Scientist: The target is the phosphatidylglycerol/phosphatidylinositol transfer protein from Aspergillus.

Its sequence is: MKVPYFLTFFAATVSSQNVVLGLPAGQNLAPGSSTVVQIQKPMTLTGSQEVTVVIGLSSCVEYKCYPAADTMGTILYIGPYDPEQHEYSQPPYQNITVTIPQAIPKGNAQLNLAHFSLVATSAWPYLETLNQTVLIV

The starting 80-residue minibinder is: MSEEEIKKEIEEQKKKIREMLEEGDDKIDPKYNMRFFRIAKRLTKLIQKSEGNPEEDLEELLEFHFRWKKKVDEFRKKNQ

Here is the predicted structure of the unmutated complex.
């Protein structure tokens, strides 16, 4: 019986954040290629309205990886976030295809996410930042 | 819409956001935040339709979001 461990993976990864950042095609990215960035929105008790997600990419070859809160790096996407239910067993998500800059140096890099929303009935702006280490190959 | 019309409309929406960010604190309420959202959404769609290199427009759009968030947060702190 193997049913519980799939739910444990998703629940454990999102307990402290409103969205979950994923790379379904893996974390090795080639300059000039396209890849899919998956952003899941697990259910919360507090209602929210989506404003914007920003996906950026920073090289970490010459300097350490700066926090996503300090810089997005090169902006690969800025626009709406409209997660949809696809599989009944998973949270709603949106797949956003981005193109890796041709000129980015090979080596360590960081994929950055900024997520802007309006929370609660006061429509108060909320910002969270996430990151994912990647390798430019 | 022609590329010239798109570029003109992009600059018009940027102007609306800049004016909004320069407004006084007595304008910060839920309607203020919804107004920012609507303008930013339209600006995003226009940039996506535009031909050419969008890098400068995308960077400015990002800066508008951070400036909006900072302005609203500072208002909340002052009026706790």
């Amino acid at each position: 019986m193997k049913v519980p461990y799939f739910l444990t993976f998703f629940a454990a990864t999102v307990s402290s954040q409103n969205v979950v950042l994923g790379l379904p095609a893996g974390q090795n990215l080639a300059p000039g290629s396209s890849t899919v960035v998956q952003i899941q929105k697990p259910m919360t008790l507090t209602g929210s309205q989506e404003v914007t997600v920003v996906i950026g990419l920073s090289s970490c070859v010459e300097y350490k990886c700066y926090p996503a809160a300090d810089t997005m790096g090169t902006i690969l996407y800025i626009g709406p976030y409209d997660p949809e239910q696809h599989e009944y067993s998973q949270p709603p998500y949106q797949n956003i295809t981005v193109t890796i800059p041709q000129a980015i140096p090979k080596g360590n890099a960081q994929l950055n996410l900024a997520h802007f929303s309006l929370v609660a009935t006061s429509a108060w702006p909320y910002l969270e930042t996430l990151n994912q280490t990647v390798l430019i190959v | 819409m022609s590329e010239e019309e798109i570029k003109k409309e992009i600059e018009e929406q940027k102007k609306k956001i800049r004016e909004m960010l320069e407004e006084g604190d007595d304008k910060i309420d839920p309607k203020y935040n919804m107004r920012f959202f609507r303008i930013a959404k339209r600006l995003t769609k226009l940039i996506q339709k535009s031909e050419g290199n969008p890098e400068e427009d995308l960077e400015e759009l990002l800066e508008f979001h951070f400036r909006w968030k900072k302005k609203v947060d500072e208002f909340r702190k002052k009026n706790q």

What is the site like?

Colleague: It is a largely hydrophobic surface of strands and loops, met by the binder's second and third helices. All structures and outcomes here are computed, not measured.

Scientist: Is M to E at position 34, with E to Q at 55, an upgrade or a downgrade?

Colleague: A predicted upgrade. In helix 2, M34 rests against target Q49, whereas E34 has no lasting contact. In helix 3, E55 has no steady partner, but Q55 grazes target G73, T74 and I75. A neutral amide may suit that uncharged patch, though either edit could be responsible. Both enter the parent sequence, the best design so far.

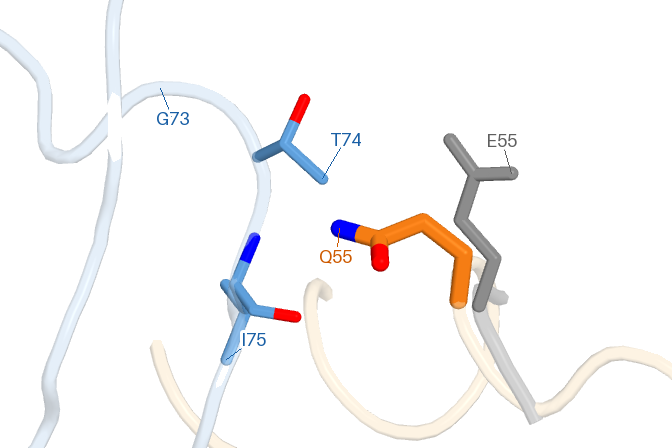
E to Q at 55 beside target G73, T74 and I75, with the old side chain gray, the new orange and the target's residues blue. Dashes in these pictures mark polar contacts in a single prediction; the text goes by what most predictions agree on, which may be fewer bonds.

Scientist: Does H to K at position 65 outperform the parent sequence?

Colleague: No, it is predicted to underperform badly. In helix 3, H65 hydrogen-bonds to target T52 and lies against F116. Lysine gives no reliable pose, perhaps because a flexible, charged chain cannot replace a compact polar ring.

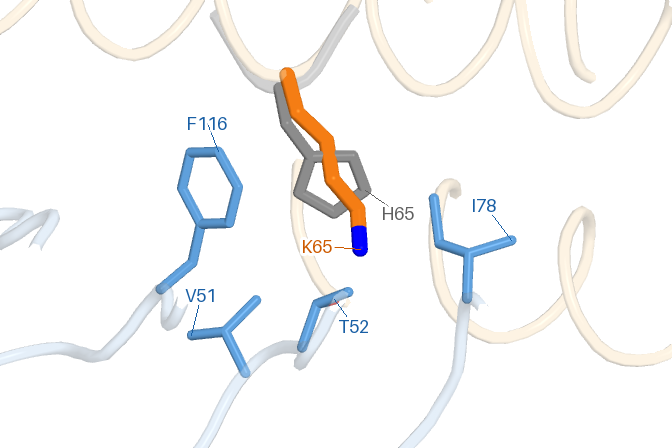
H to K at 65, overlaid on the parent pose near target V51, T52, I78 and F116.

Scientist: How do K to E at position 69 and R to F at 76 affect recognition?

Colleague: Predicted recognition suffers greatly. Further along helix 3, K69 lies across target P125, Y126 and L127, and R76 against W124. The variant has no dependable placement. Glutamate's shorter chain and opposite charge may be the trouble, but neither edit is isolated.

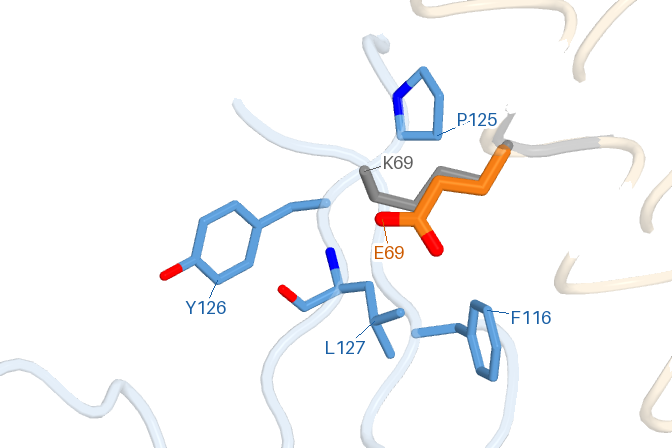
K to E at 69, overlaid on the parent pose near target F116, P125, Y126 and L127.

Scientist: Is V to I at position 72 expected to increase affinity?

Colleague: Yes, an increase is expected. Both side chains reach from helix 3 to target W124 and P125, so isoleucine's extra carbon may simply fill the space better. I72 joins the parent sequence.

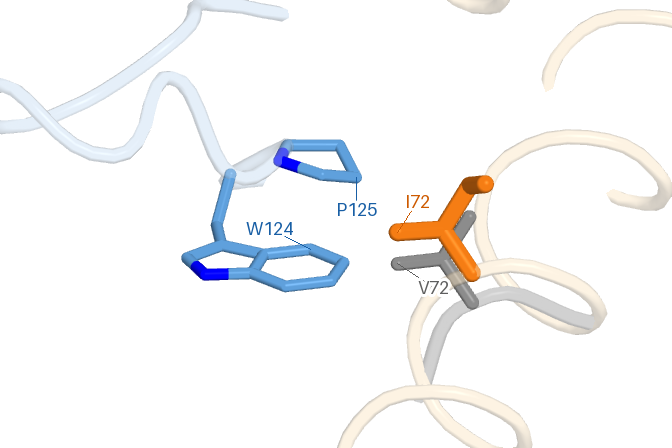
V to I at 72 beside target W124 and P125.

Scientist: Could Q to V at position 55, with K to S at 69, weaken the interaction?

Colleague: Yes, a large weakening is predicted. Parent Q55 now meets target T74 and I75, hydrogen-bonding to the latter's backbone. Valine's side chain cannot make that bond, and serine probably lacks K69's reach. No convincing complex emerges.

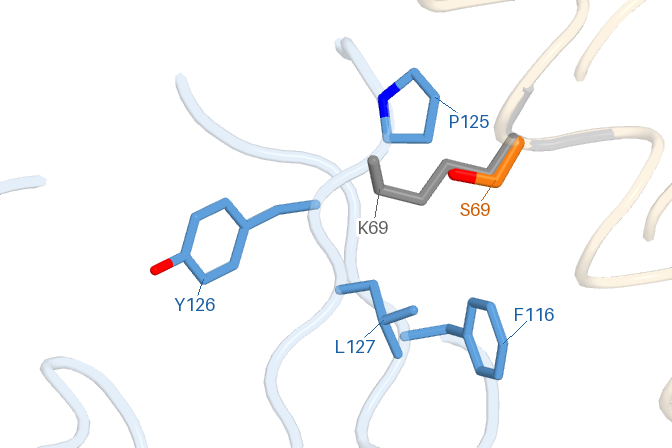
K to S at 69, overlaid on the parent pose near target F116, P125, Y126 and L127.

Scientist: Is E to V at position 59, with I to W at 72, an upgrade or a downgrade?

Colleague: A steep predicted downgrade, with uncertain docking. E59 in helix 3 touches target I75, while I72 meets target W124 and P125. Tryptophan may be too bulky there, though valine could also contribute.

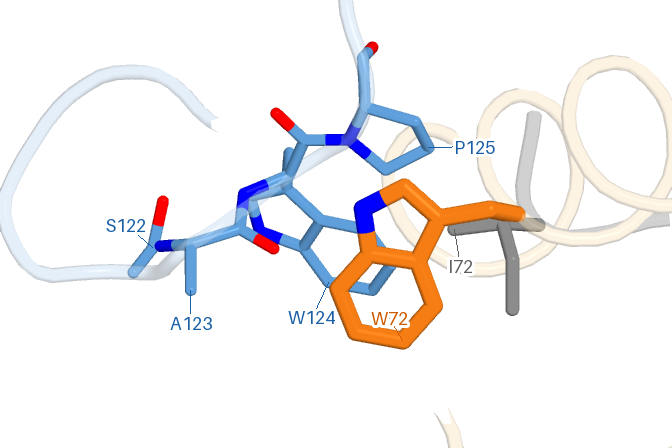
I to W at 72, overlaid on the parent pose near target S122, A123, W124 and P125.

Scientist: Does H to Q at position 65, with F to L at 66, outperform the parent sequence?

Colleague: No, predictions put it far behind, without a trustworthy pose. Glutamine might not reproduce histidine's bond to target T52, and leucine lacks the aromatic ring that F66 sets against target F116 and L127.

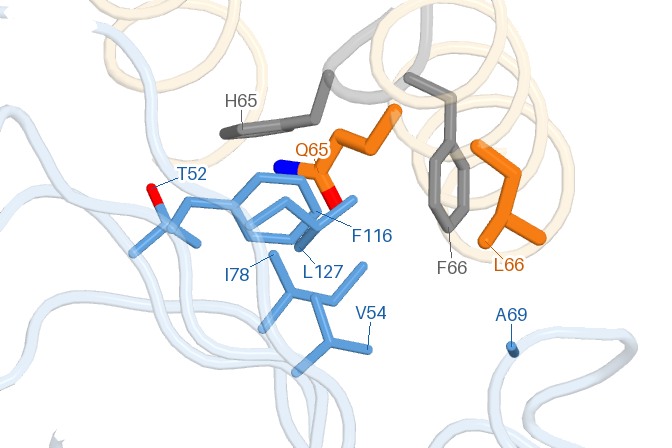
H to Q at 65 and F to L at 66 near target T52, I78, F116 and L127.

Scientist: What does H to M at position 65 do to recognition?

Colleague: Modelled recognition suffers severely, and placement is unresolved. Methionine is hydrophobic but cannot match histidine's hydrogen bond to target T52, suggesting that greasy bulk alone is insufficient.

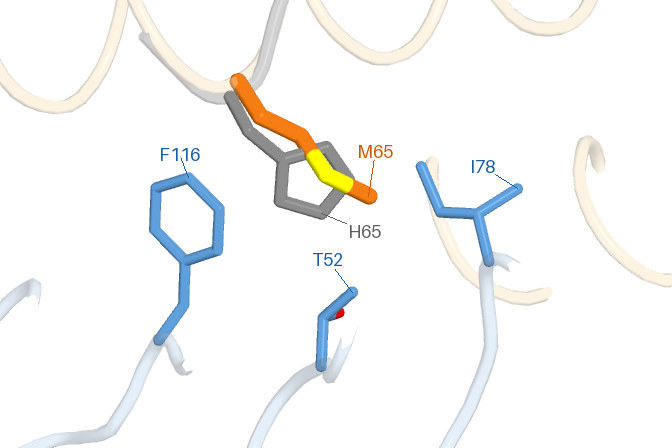
H to M at 65, overlaid on the parent pose near target T52, I78 and F116.

Scientist: Should N to W at position 33, with I to A at 72, increase affinity?

Colleague: No, a large decrease is expected. N33 in helix 2 touches target L118 and hydrogen-bonds to the backbone of A123; tryptophan trades both for P125. Binder A72 keeps target P125 but loses W124. Either loss could matter.

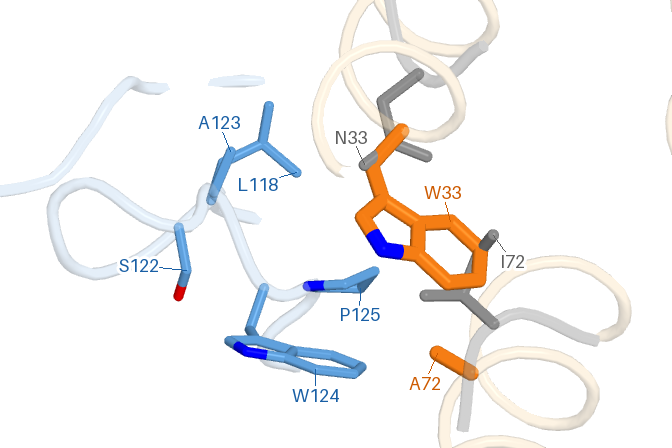
N to W at 33 and I to A at 72 near target L118, A123, W124 and P125.

Scientist: Could L to G at position 62, with R to L at 76, weaken the interaction?

Colleague: Yes, greatly, according to the prediction, which finds no clear pose. L62 nestles against target V54, M72, I75 and F116. Glycine removes that side chain and may loosen helix 3, while leucine may miss R76's partner, target W124.

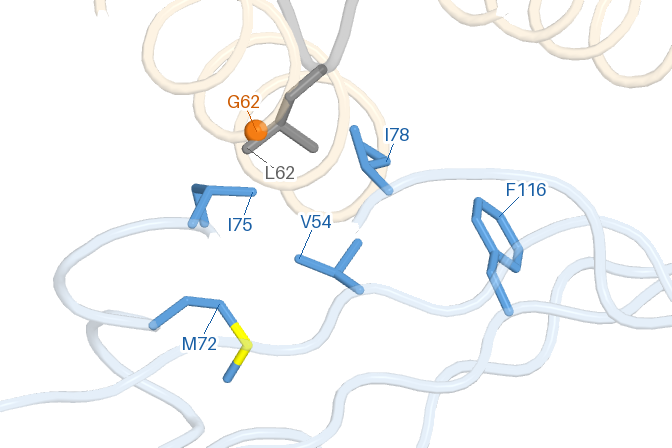
L to G at 62 near target V54, M72, I75, I78 and F116.

Scientist: Is W to L at position 68 an upgrade or a downgrade?

Colleague: A major predicted downgrade, with no secure placement. W68 in helix 3 spans target L118 and P125, and leucine may be too small to replace its broad ring.

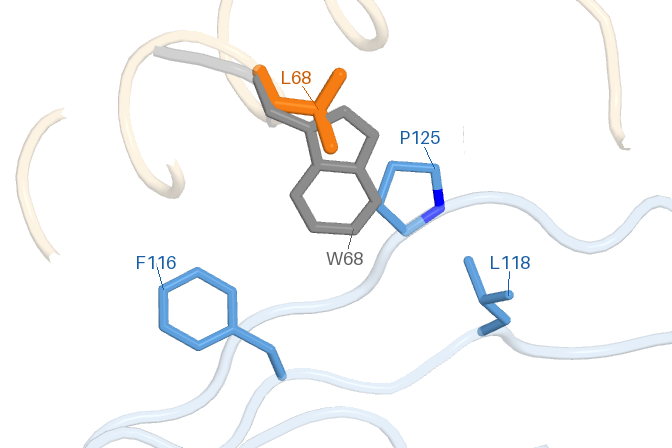
W to L at 68, overlaid on the parent pose near target F116, L118 and P125.

Scientist: Does H to I at position 65, with W to N at 68, beat the parent sequence?

Colleague: No, it is expected to fall far short, and its pose is doubtful. Isoleucine's side chain cannot hydrogen-bond to target T52, and small, polar asparagine probably covers target L118 and P125 poorly.

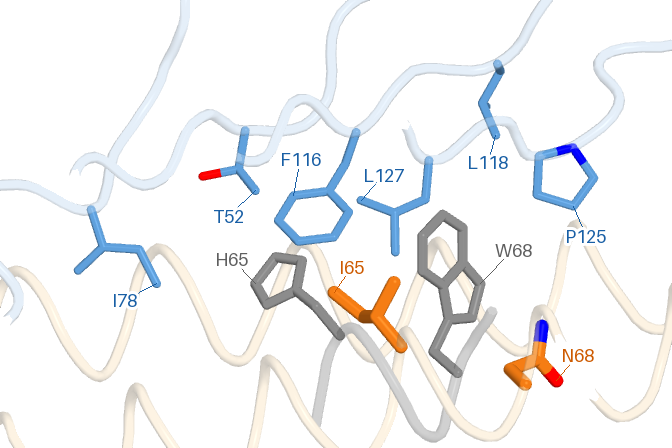
H to I at 65 and W to N at 68 near target T52, F116, L118 and P125.

Scientist: I wonder how L to D at position 62 affects recognition.

Colleague: Predicted recognition suffers sharply, leaving no credible pose. Aspartate would bring a charge into leucine's hydrophobic patch around target V54, M72 and I75, where shedding water is probably costly.

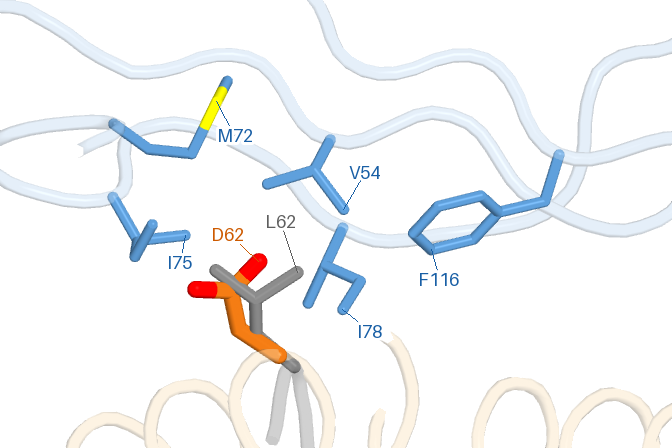
L to D at 62 near target V54, M72, I75, I78 and F116.

Scientist: Is M to I at position 20, with Q to K at 55, expected to raise affinity?

Colleague: No, a large drop is expected, with unreliable docking. Lysine may not preserve Q55's bond to the target's I75 backbone. M20 in helix 1 has no steady target contact, but replacing it could disturb the binder's fold.

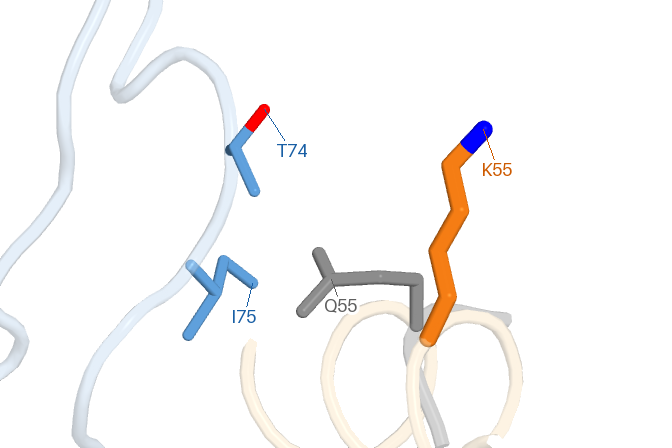
Q to K at 55 beside target T74 and I75.

Scientist: Could Q to M at position 55, with W to I at 68, weaken the interaction?

Colleague: Yes, modelled binding is much weaker and the pose uncertain. Methionine lacks the amide that bonds to target I75, and isoleucine lacks the ring covering target L118 and P125. Their effects cannot be separated.

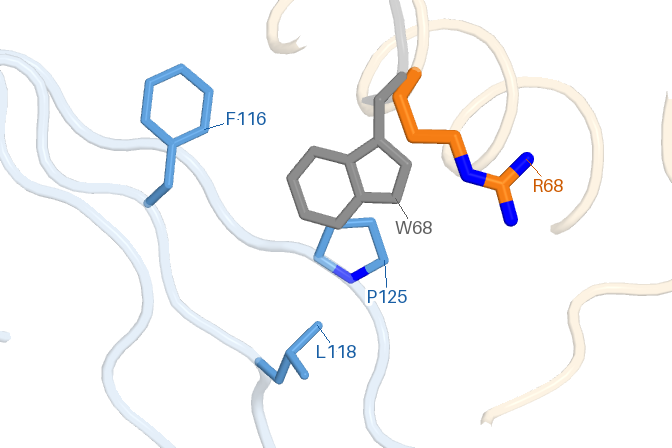
W to R at 68, overlaid on the parent pose near target F116, L118 and P125.

Scientist: And the design just before that pair, W to R at position 68 alone: could it weaken the interaction?

Colleague: Yes, a large loss is predicted, with no settled pose. Arginine's charge probably suits target L118 and P125 less well than tryptophan's ring.

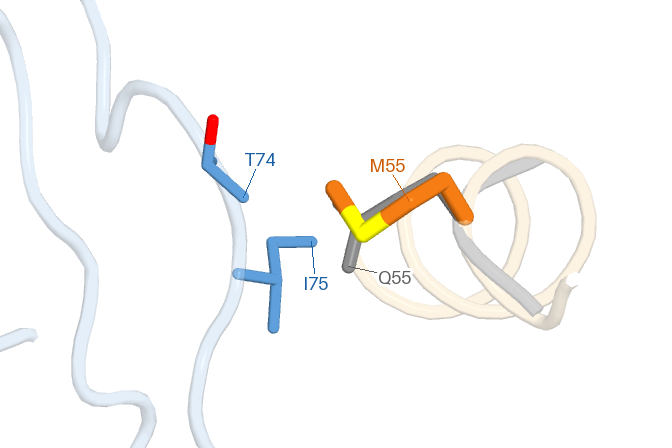
Q to M at 55, overlaid on the parent pose near target T74 and I75.

Scientist: Does T to A at position 44, with I to S at 72, outperform the parent sequence?

Colleague: Yes, by a wide predicted margin. In helix 2, T44 rests on target G79, whereas A44 only brushes target I78 and G79. Binder S72 keeps target P125 but loses W124. Elsewhere, binder P30 gains target S122, and binder N33 and F37 gain target P125. Binder Q55, L62 and W68 lose packing against target I75, F116 and L118, respectively.

Smaller side chains may let helix 2 settle differently, but the contacts don't fully explain the gain, and alanine at 72 appears in a much poorer design. Both edits are kept.

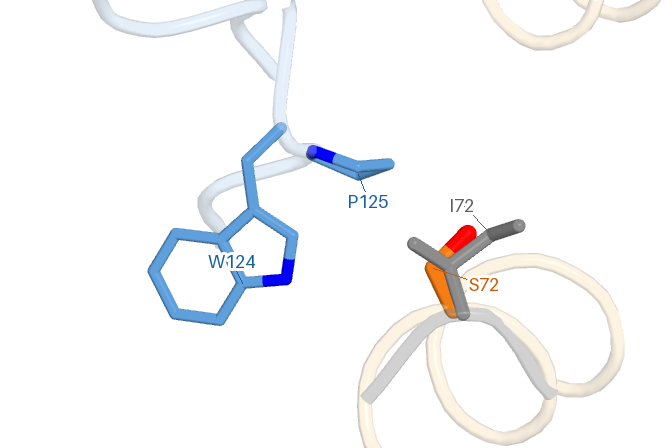
I to S at 72 beside target W124 and P125.

Scientist: Which design is best overall?

Colleague: That one, carrying E34, A44, Q55 and S72. It has a confidently modelled interface and is predicted to bind far better than the start.

Its sequence is: MSEEEIKKEIEEQKKKIREMLEEGDDKIDPKYNERFFRIAKRLAKLIQKSEGNPQEDLEELLEFHFRWKKKSDEFRKKNQ

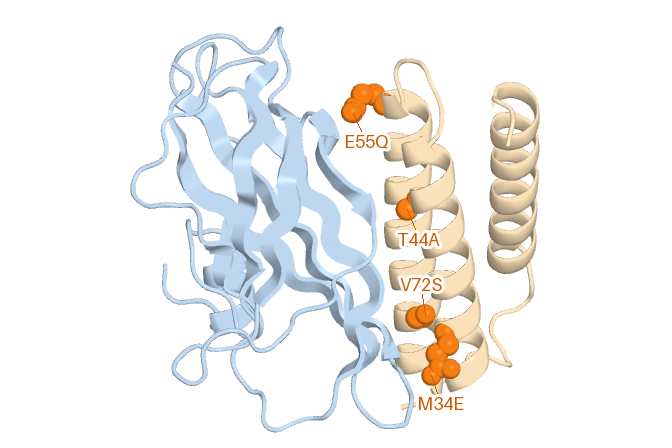
The final complex, with the target pale blue, the binder pale orange and side chains differing from the start as orange spheres.

Scientist: What does this target want from a binder?

Colleague: The predictions favor a hydrophobic face on helix 3, with binder L58, L61, L62 and F66 covering target V54, M72, I75, I78, F116 and L127. Hydrogen bonds accompany it, from binder H65 to target T52, and from binder N33 and Q55 to the target backbone at A123 and I75. The binder's long K69 and R76 lie along target W124 to L127, while its P30 and aromatic F37 add packing from helix 2.

They also favor keeping tryptophan at 68, although its direct contacts fade in the final design. Position 72 seems to depend on context: isoleucine beats valine, yet serine paired with A44 does best. Avoid charge at 62 and replacement of H65 or W68, and be wary of shortening K69, though that evidence comes only from paired edits.